The target was a type II toxin-antitoxin system RelE/ParE family toxin from bacteria.

Target sequence: MTWEVQLTPYAEAELLALPADMRSRFLHVAELLAEFGPQRIGMPHVRHLEGKLWEIRMTGRDGIARAIYFARAEQRLVVLHVFAKKTQKTPRRAIETAYCRMKED

Starting minibinder sequence: QELEYDEKYEEFLYYMKKNPKLKKWYLKEFLEKMQEMTKDLDENSEDYWEKLEKADKEVFELYYDKFMEKVKKQ

Here is the predicted structure of the unmutated complex.
């Protein structure tokens, strides 16, 4: 059983802007998600935020980046927002951005 | 050296793409080892992210070496 990990154009641009080590960590977790699916991959690599939204956590040399995604029909995961923040909790603004992008997808 | 971690990740993604059976093996081993090493971590602790990063790096380094040995023996 294989899942497909997709990024919206906004999220893809945000991913490409990350430092290389964080981007590589995203790609590594994306491979895990594609191979095993989001339910098998729980903590520590992903966590539920609220509603349909989940996050991937990417550590790097100088901080933490996050990618917010949701599961779509037909075993697809759609990454809506990628960002770097030093705080341990995902900011409300980032969650609202993801909701806006999910509504337009 | 310390450069090698970042370079290892990028090159490793290339080798996984070229070796799909070894990729499946690696991903399973990595996931299971990470789950084992992190099962008792408290996600609410102040050092959670530091411990997670340390475990991720250690497990990646271990299985990266094993993966590359298998690639060279093909």
């Amino acid at each position: 059983m294989t899942w497909e990990v997709q990024l919206t154009p906004y999220a893809e641009a945000e991913l490409l802007a990350l430092p290389a080590d964080m981007r590589s960590r995203f790609l590594h977790v994306a491979e895990l998600l594609a191979e095993f699916g989001p339910q098998r991959i729980g903590m520590p690599h992903v966590r539920h935020l609220e509603g349909k939204l989940w996050e991937i956590r990417m550590t790097g040399r100088d901080g933490i980046a996050r990618a917010i995604y949701f599961a779509r029909a037909e075993q697809r995961l759609v990454v809506l927002h990628v960002f770097a923040k030093k705080t341990q909790k995902t900011p409300r603004r980032a969650i609202e951005t993801a909701y806006c992008r999910m509504k337009e997808d | 050296q310390e450069l090698e971690y970042d370079e290892k990740y990028e090159e490793f993604l290339y080798y996984m793409k070229k070796n799909p059976k070894l990729k499946k093996w690696y991903l399973k081993e990595f996931l299971e080892k990470m789950q084992e090493m992190t099962k008792d971590l408290d996600e609410n602790s102040e050092d959670y992210w530091e411990k997670l990063e340390k475990a991720d790096k250690e497990v990646f380094e271990l299985y990266y070496d094993k993966f590359m040995e298998k690639v060279k023996k093909q």

All structures and outcomes here were computed predictions, and none was checked by experiment.

The first step, F30L in binder helix 2, likely left binding far looser than in the starting design. F30 had packed against target H28 and L32, whereas the variant could not be placed reliably on the target. A broad aromatic ring may have filled that surface better than leucine. The starting design remained the reference, meaning the best design so far, on which each step was built.

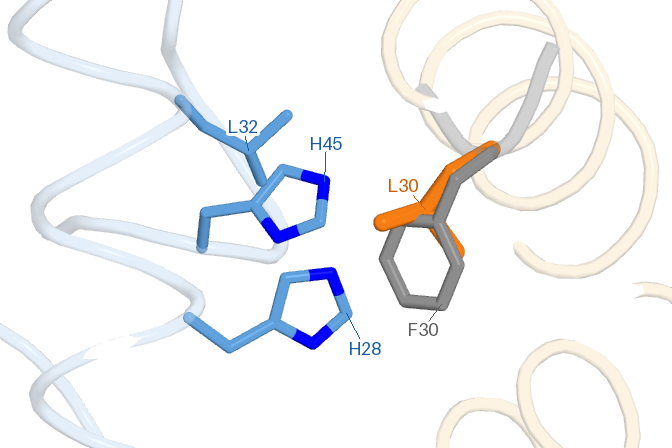
F30L is shown with target H28, L32 and H45, with the old side chain gray, the new one orange and target residues blue. In every panel, a dashed line is a polar contact in that particular model; the text follows the consensus of the predictions, so the two can differ.

Versus the reference, W49M in helix 3 was predicted to bind about equally well and was not kept. Tryptophan had rested on target R57, T59, I64 and Q88, while methionine only grazed R57, T59 and Q88. Binder E43 also lost touch with target M43. These contacts apparently contributed little.

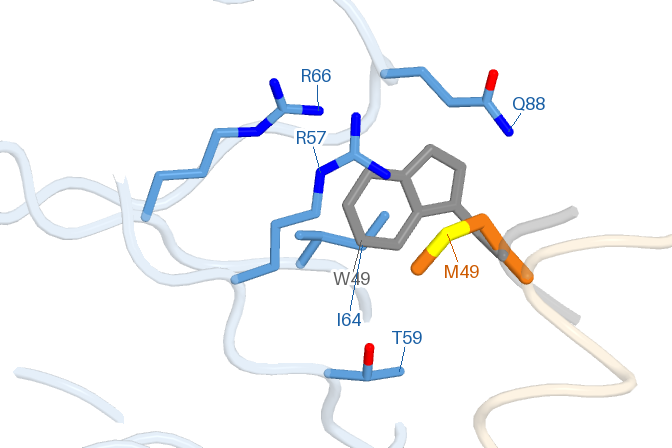
W49M is shown with target R57, T59, I64 and Q88.

In this binder, D56Y in helix 3 boosted predicted binding and was carried forward. A salt bridge to target R25 gave way to packing on R25 and H28 and a hydrogen bond to H28, though binder W49 lost target Q88. A ring spanning neighboring turns of the target helix probably offered more than the charge pair had.

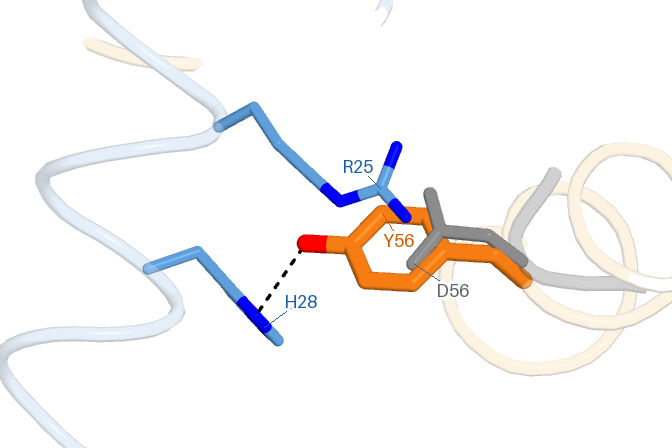
D56Y is shown with target R25 and H28.

M16R in helix 1 with L27K in helix 2 probably meant a large loss in affinity, and both were dropped. Binder M16 had only brushed target E31, but L27 had sat among target E31, L32, E35 and F36. The variant had no dependable bound arrangement. Placing a charge in that partly hydrophobic patch was a plausible cause, although neither substitution was tested alone.

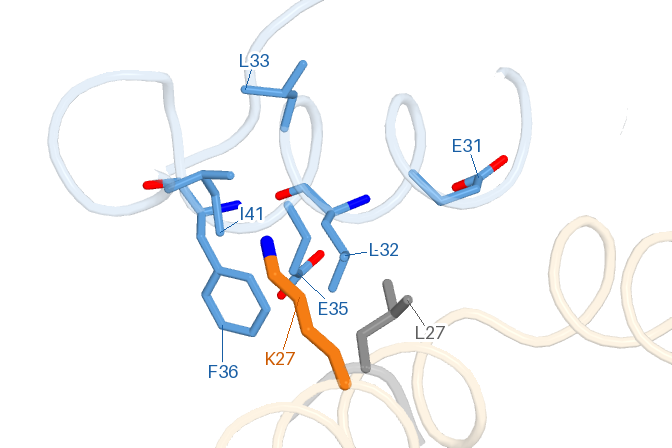
L27K, overlaid on the earlier design's pose, is shown with target E31, L32, E35 and F36.

The complex bearing D6E in helix 1 was likely no different in strength from the reference, which stood. The longer side chain turned a glancing touch on target A20 into packing, apparently too small a change to matter.

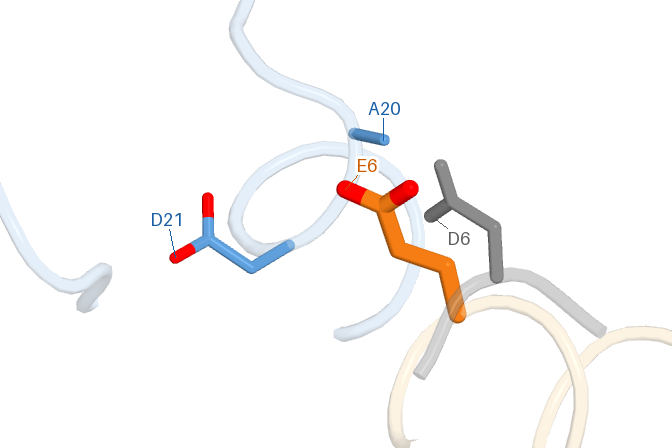
D6E is shown with target A20 and D21.

Following L27Y in helix 2, the binder was expected to hold the target less tightly, so leucine stayed. Tyrosine kept target E31 and L32 and reached H28, but gave up E35 and F36. New packing between binder Y48 and target M43 did not compensate. Leucine's compact, branched shape seemed to suit this patch better.

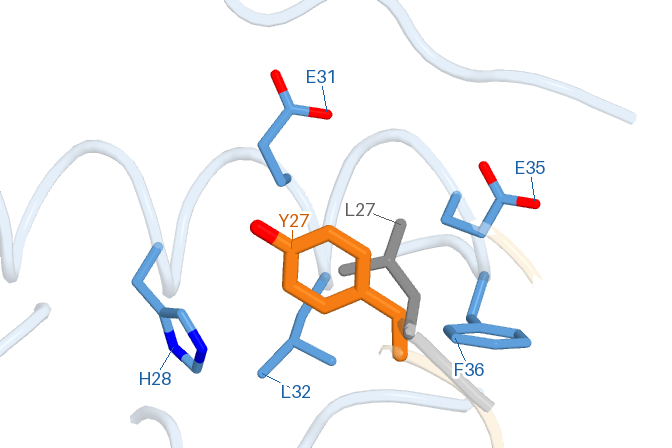
L27Y is shown with target H28, E31, L32, E35 and F36.

The next step, L52F in helix 3, likely tightened binding and became the reference. Phenylalanine kept leucine's contact with target P44 and added H45. Binder Y48 gained target M43 and P44, and binder W49 gained target M43, while binder T38 lost target P44. The larger ring may have seated helix 3 more fully against this target loop.

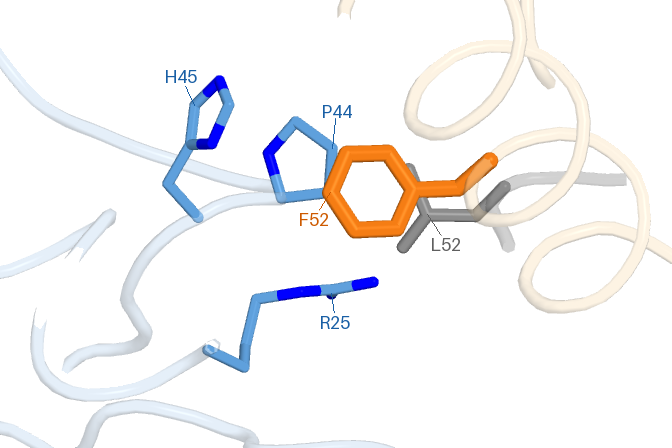
L52F is shown with target R25, P44 and H45.

Against that reference, D6N in helix 1 with L31H in helix 2 was predicted to bind about as well, and neither was retained. Asparagine kept target A20 but lost packing on D21 and a salt bridge to R61. Histidine lay against target F36 and I41 as leucine had, while binder M34 lost target H45. Unless opposing effects cancelled, the salt bridge was dispensable.

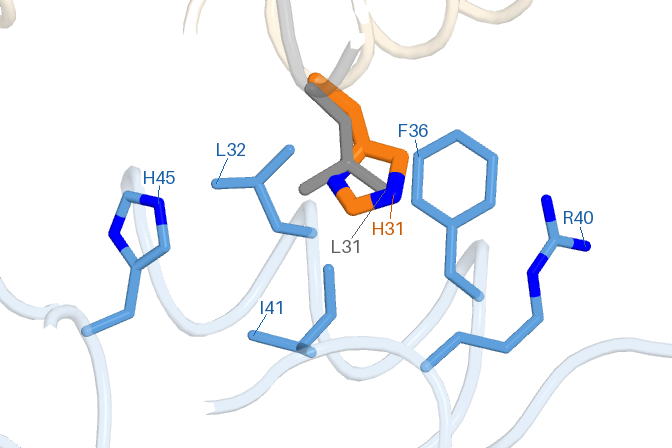
L31H is shown with target F36, R40, I41 and H45.

Together, K24Y and F30L in helix 2 sharply reduced predicted binding and were discarded. Tyrosine lost lysine's salt bridge to target E35, though it still packed there and reached F36. Leucine preserved phenylalanine's contacts with target H28 and L32, and binder Y5 gained a hydrogen bond to target H28. However, binder F52 and Y56 lost target H45, and binder W49 lost target P44. Given its earlier result alone, F30L was the likelier cause, perhaps by unsettling helix 3.

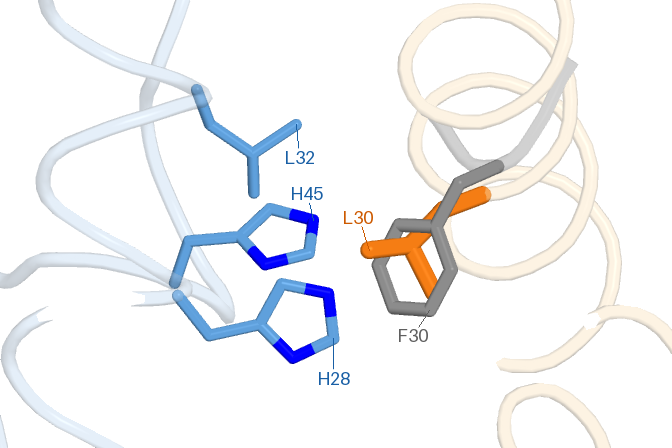
F30L is shown with target H28, L32 and H45.

E4M with Y9E, both in helix 1, probably made no real difference to affinity, and the reference stood. Binder position 4 had no stable contact with either side chain. Glutamate at position 9 kept target S24 but lost H28, and binder Y56 lost target H45. An aromatic ring at position 9 thus seemed unnecessary.

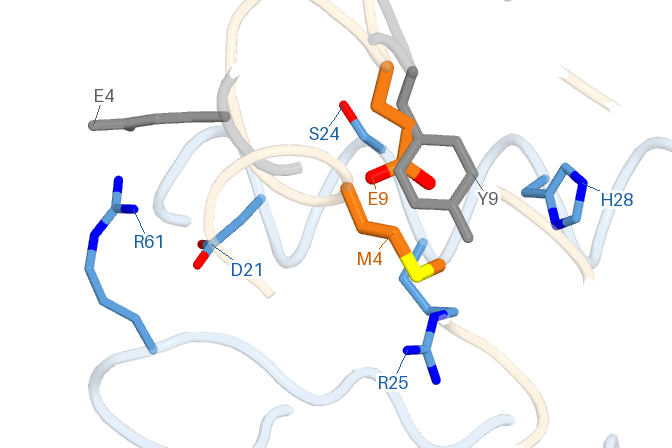
Y9E and E4M are shown with target D21, S24, R25 and H28.

The complex with L31W in helix 2 and Y56S in helix 3 was likely far looser than the reference, and the pair was rejected. Tryptophan added target R40 to leucine's F36 and I41 contacts, and binder Y5 gained target R25. Serine, however, lost all of tyrosine's packing on target R25, H28 and H45, along with the hydrogen bond to H28. Removing that ring was the more plausible cause, though tryptophan's bulk could have contributed.

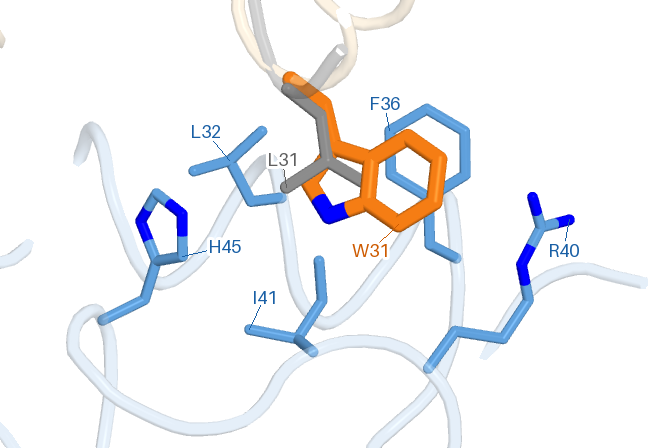
L31W is shown with target F36, R40, I41 and H45.

After Y9M and E10F in helix 1, the binder was expected to bind more tightly, and both substitutions entered the reference. Methionine lay against target S24 and H28, just as tyrosine had. Phenylalanine only skimmed target S24, where glutamate had made no lasting contact. These contacts did not explain the gain, and neither substitution could be credited separately.

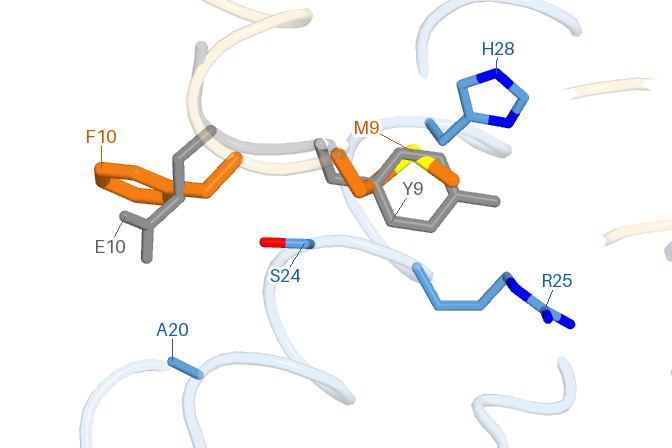
Y9M and E10F are shown with target A20, S24, R25 and H28.

The step combining F30L and L31Y in helix 2 likely gave far looser binding and was not kept. Leucine still touched target H28 and L32, while tyrosine kept target F36 and I41 and added a hydrogen bond to the R40 backbone. Binder M16 gained target E31, and binder Y56 lost target H45. The contacts hardly accounted for so large a drop, but it matched both earlier variants containing F30L.

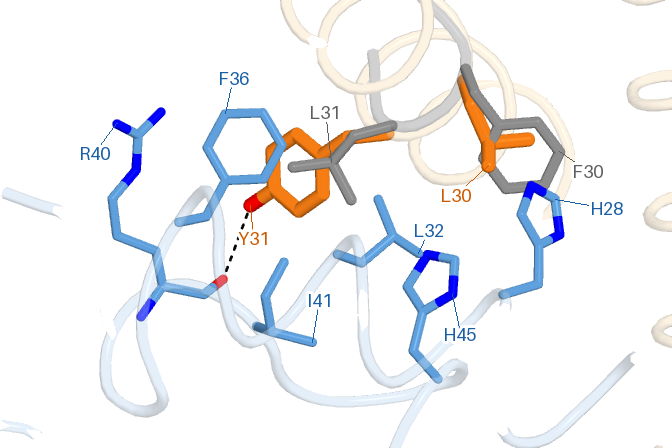
L31Y and F30L are shown with target H28, L32, F36, R40 and I41.

Compared with the reference, Y48I with E53L in helix 3 was predicted to bind far worse, so both were dropped. Isoleucine lost tyrosine's hold on target M43 and P44. Leucine still packed against target T59 but could form neither glutamate's hydrogen bond to it nor the salt bridge to target R25. Binder W49 also lost target M43 and P44, and binder Y56 lost target R25. New helix 1 contacts, including a salt bridge from binder D6 to target R25, did not compensate. Either substitution, or both, could have loosened helix 3.

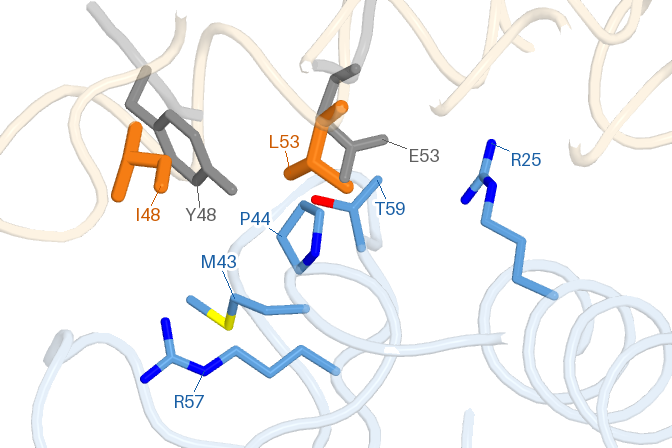
E53L and Y48I are shown with target R25, M43, P44 and T59.

In this binder, a repeat of D6E in helix 1 left predicted binding essentially unaltered, and aspartate stayed. Glutamate added a salt bridge to target R61 but, like aspartate, sat against the negatively charged target D21. The bridge again seemed to be worth little.

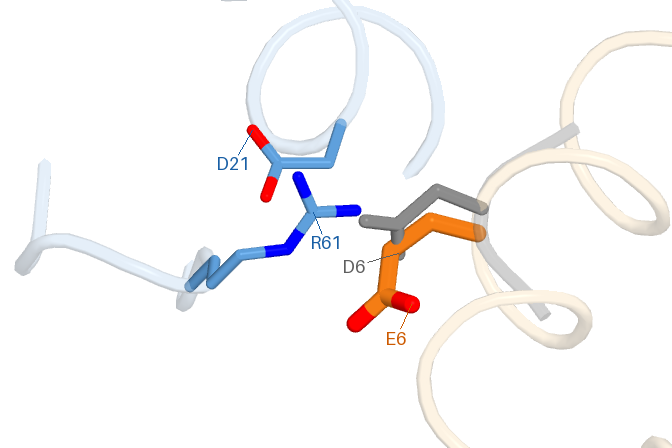
D6E is shown with target D21 and R61.

Q35E in helix 2 probably brought no real change in affinity and was not adopted. A faint contact with target R40 became a salt bridge, and binder L31 also gained packing on that arginine. The cost of stripping water from the charges may have offset their attraction.

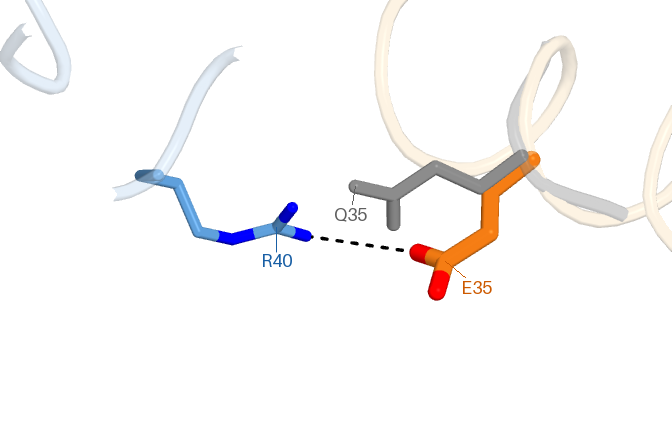
Q35E is shown with target R40.

The complex bearing W49Y in helix 3 was likely as tight as the reference, which kept its tryptophan. Tyrosine held on to target R57 but lost M43 and P44, suggesting that this position added little to the grip on that loop.

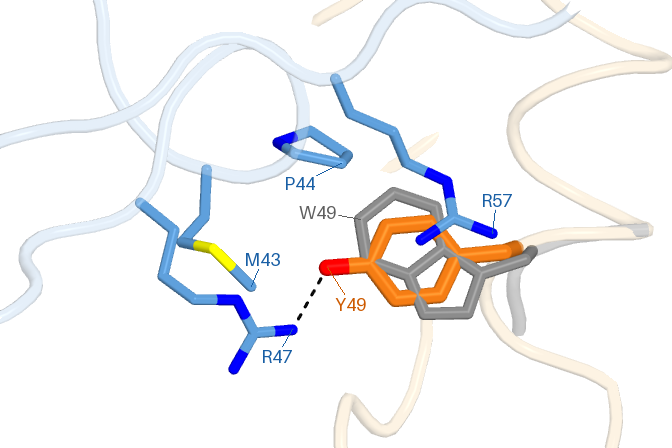
W49Y is shown with target M43, P44, R47 and R57.

Following E43P, in the loop between helices 2 and 3, the binder was expected to bind about as tightly as before, and the reference stood. Glutamate had scarcely reached target M43 and proline made no persistent contact, so there was apparently little to lose.

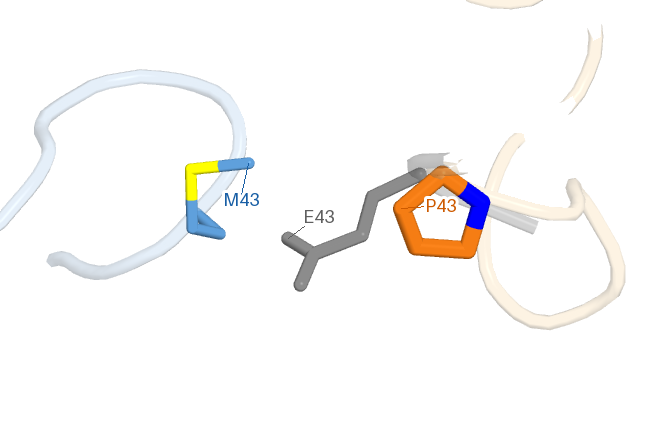
E43P is shown with target M43.

The step pairing E2P in helix 1 with W49Y in helix 3 likely left binding on par with the reference and was not carried forward. Binder position 2 had no steady contact before or after, and tyrosine again kept target R57 while losing M43 and P44. Since W49Y alone had been neutral, the proline appeared to be tolerated too.

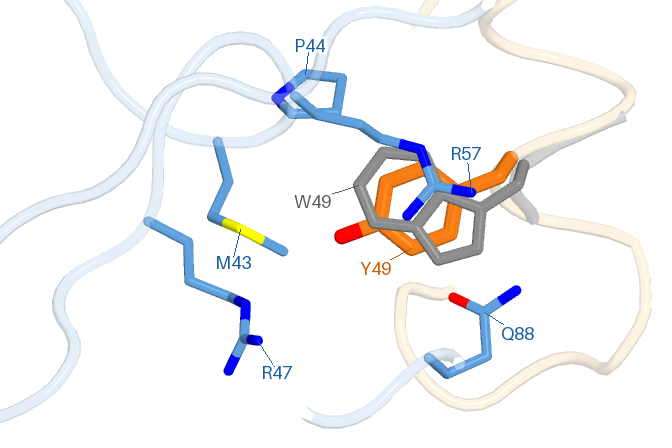
W49Y is shown with target M43, P44, R57 and Q88.

The best design overall carried Y9M, E10F, L52F and D56Y. It was predicted to bind far better than the start, with a confidently modelled interface.

Final sequence: QELEYDEKMFEFLYYMKKNPKLKKWYLKEFLEKMQEMTKDLDENSEDYWEKFEKAYKEVFELYYDKFMEKVKKQ

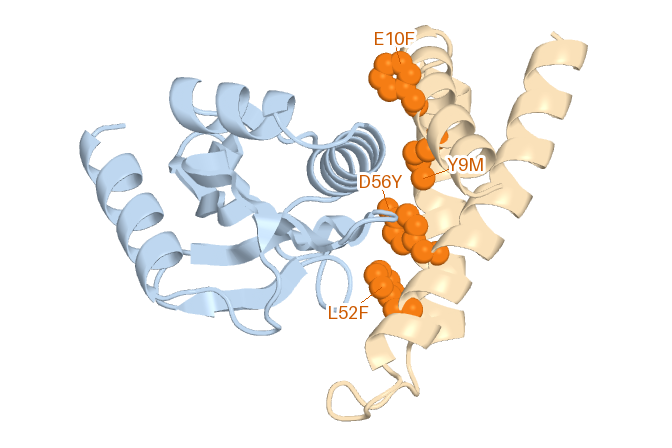
The final complex is shown with the target pale blue, the binder pale orange and side chains that differ from the start as orange spheres.

The predictions favored a binder whose helices 2 and 3 covered the target helix from R25 to F36 and the target loop from M43 to H45. On helix 2, that meant leucine at position 27 against target L32 and F36, and phenylalanine at 30 against target H28 and L32. On helix 3, it meant phenylalanine at 52 against target P44 and H45, and tyrosine at 56 packing on target R25 and hydrogen bonding to H28. Binder Y48 on the target loop and binder E53 beside target R25 and T59 also looked worth keeping, though they were only changed together. In helix 1, hydrophobic M9 and F10 were likewise favored as a pair.

The predictions went against F30L in every setting, against L27Y, and against the combinations containing L27K or Y56S. Binder positions 2, 4, 6, 35, 43 and 49 tolerated what was tried, and added salt bridges to target R40 or R61 brought no clear predicted gain.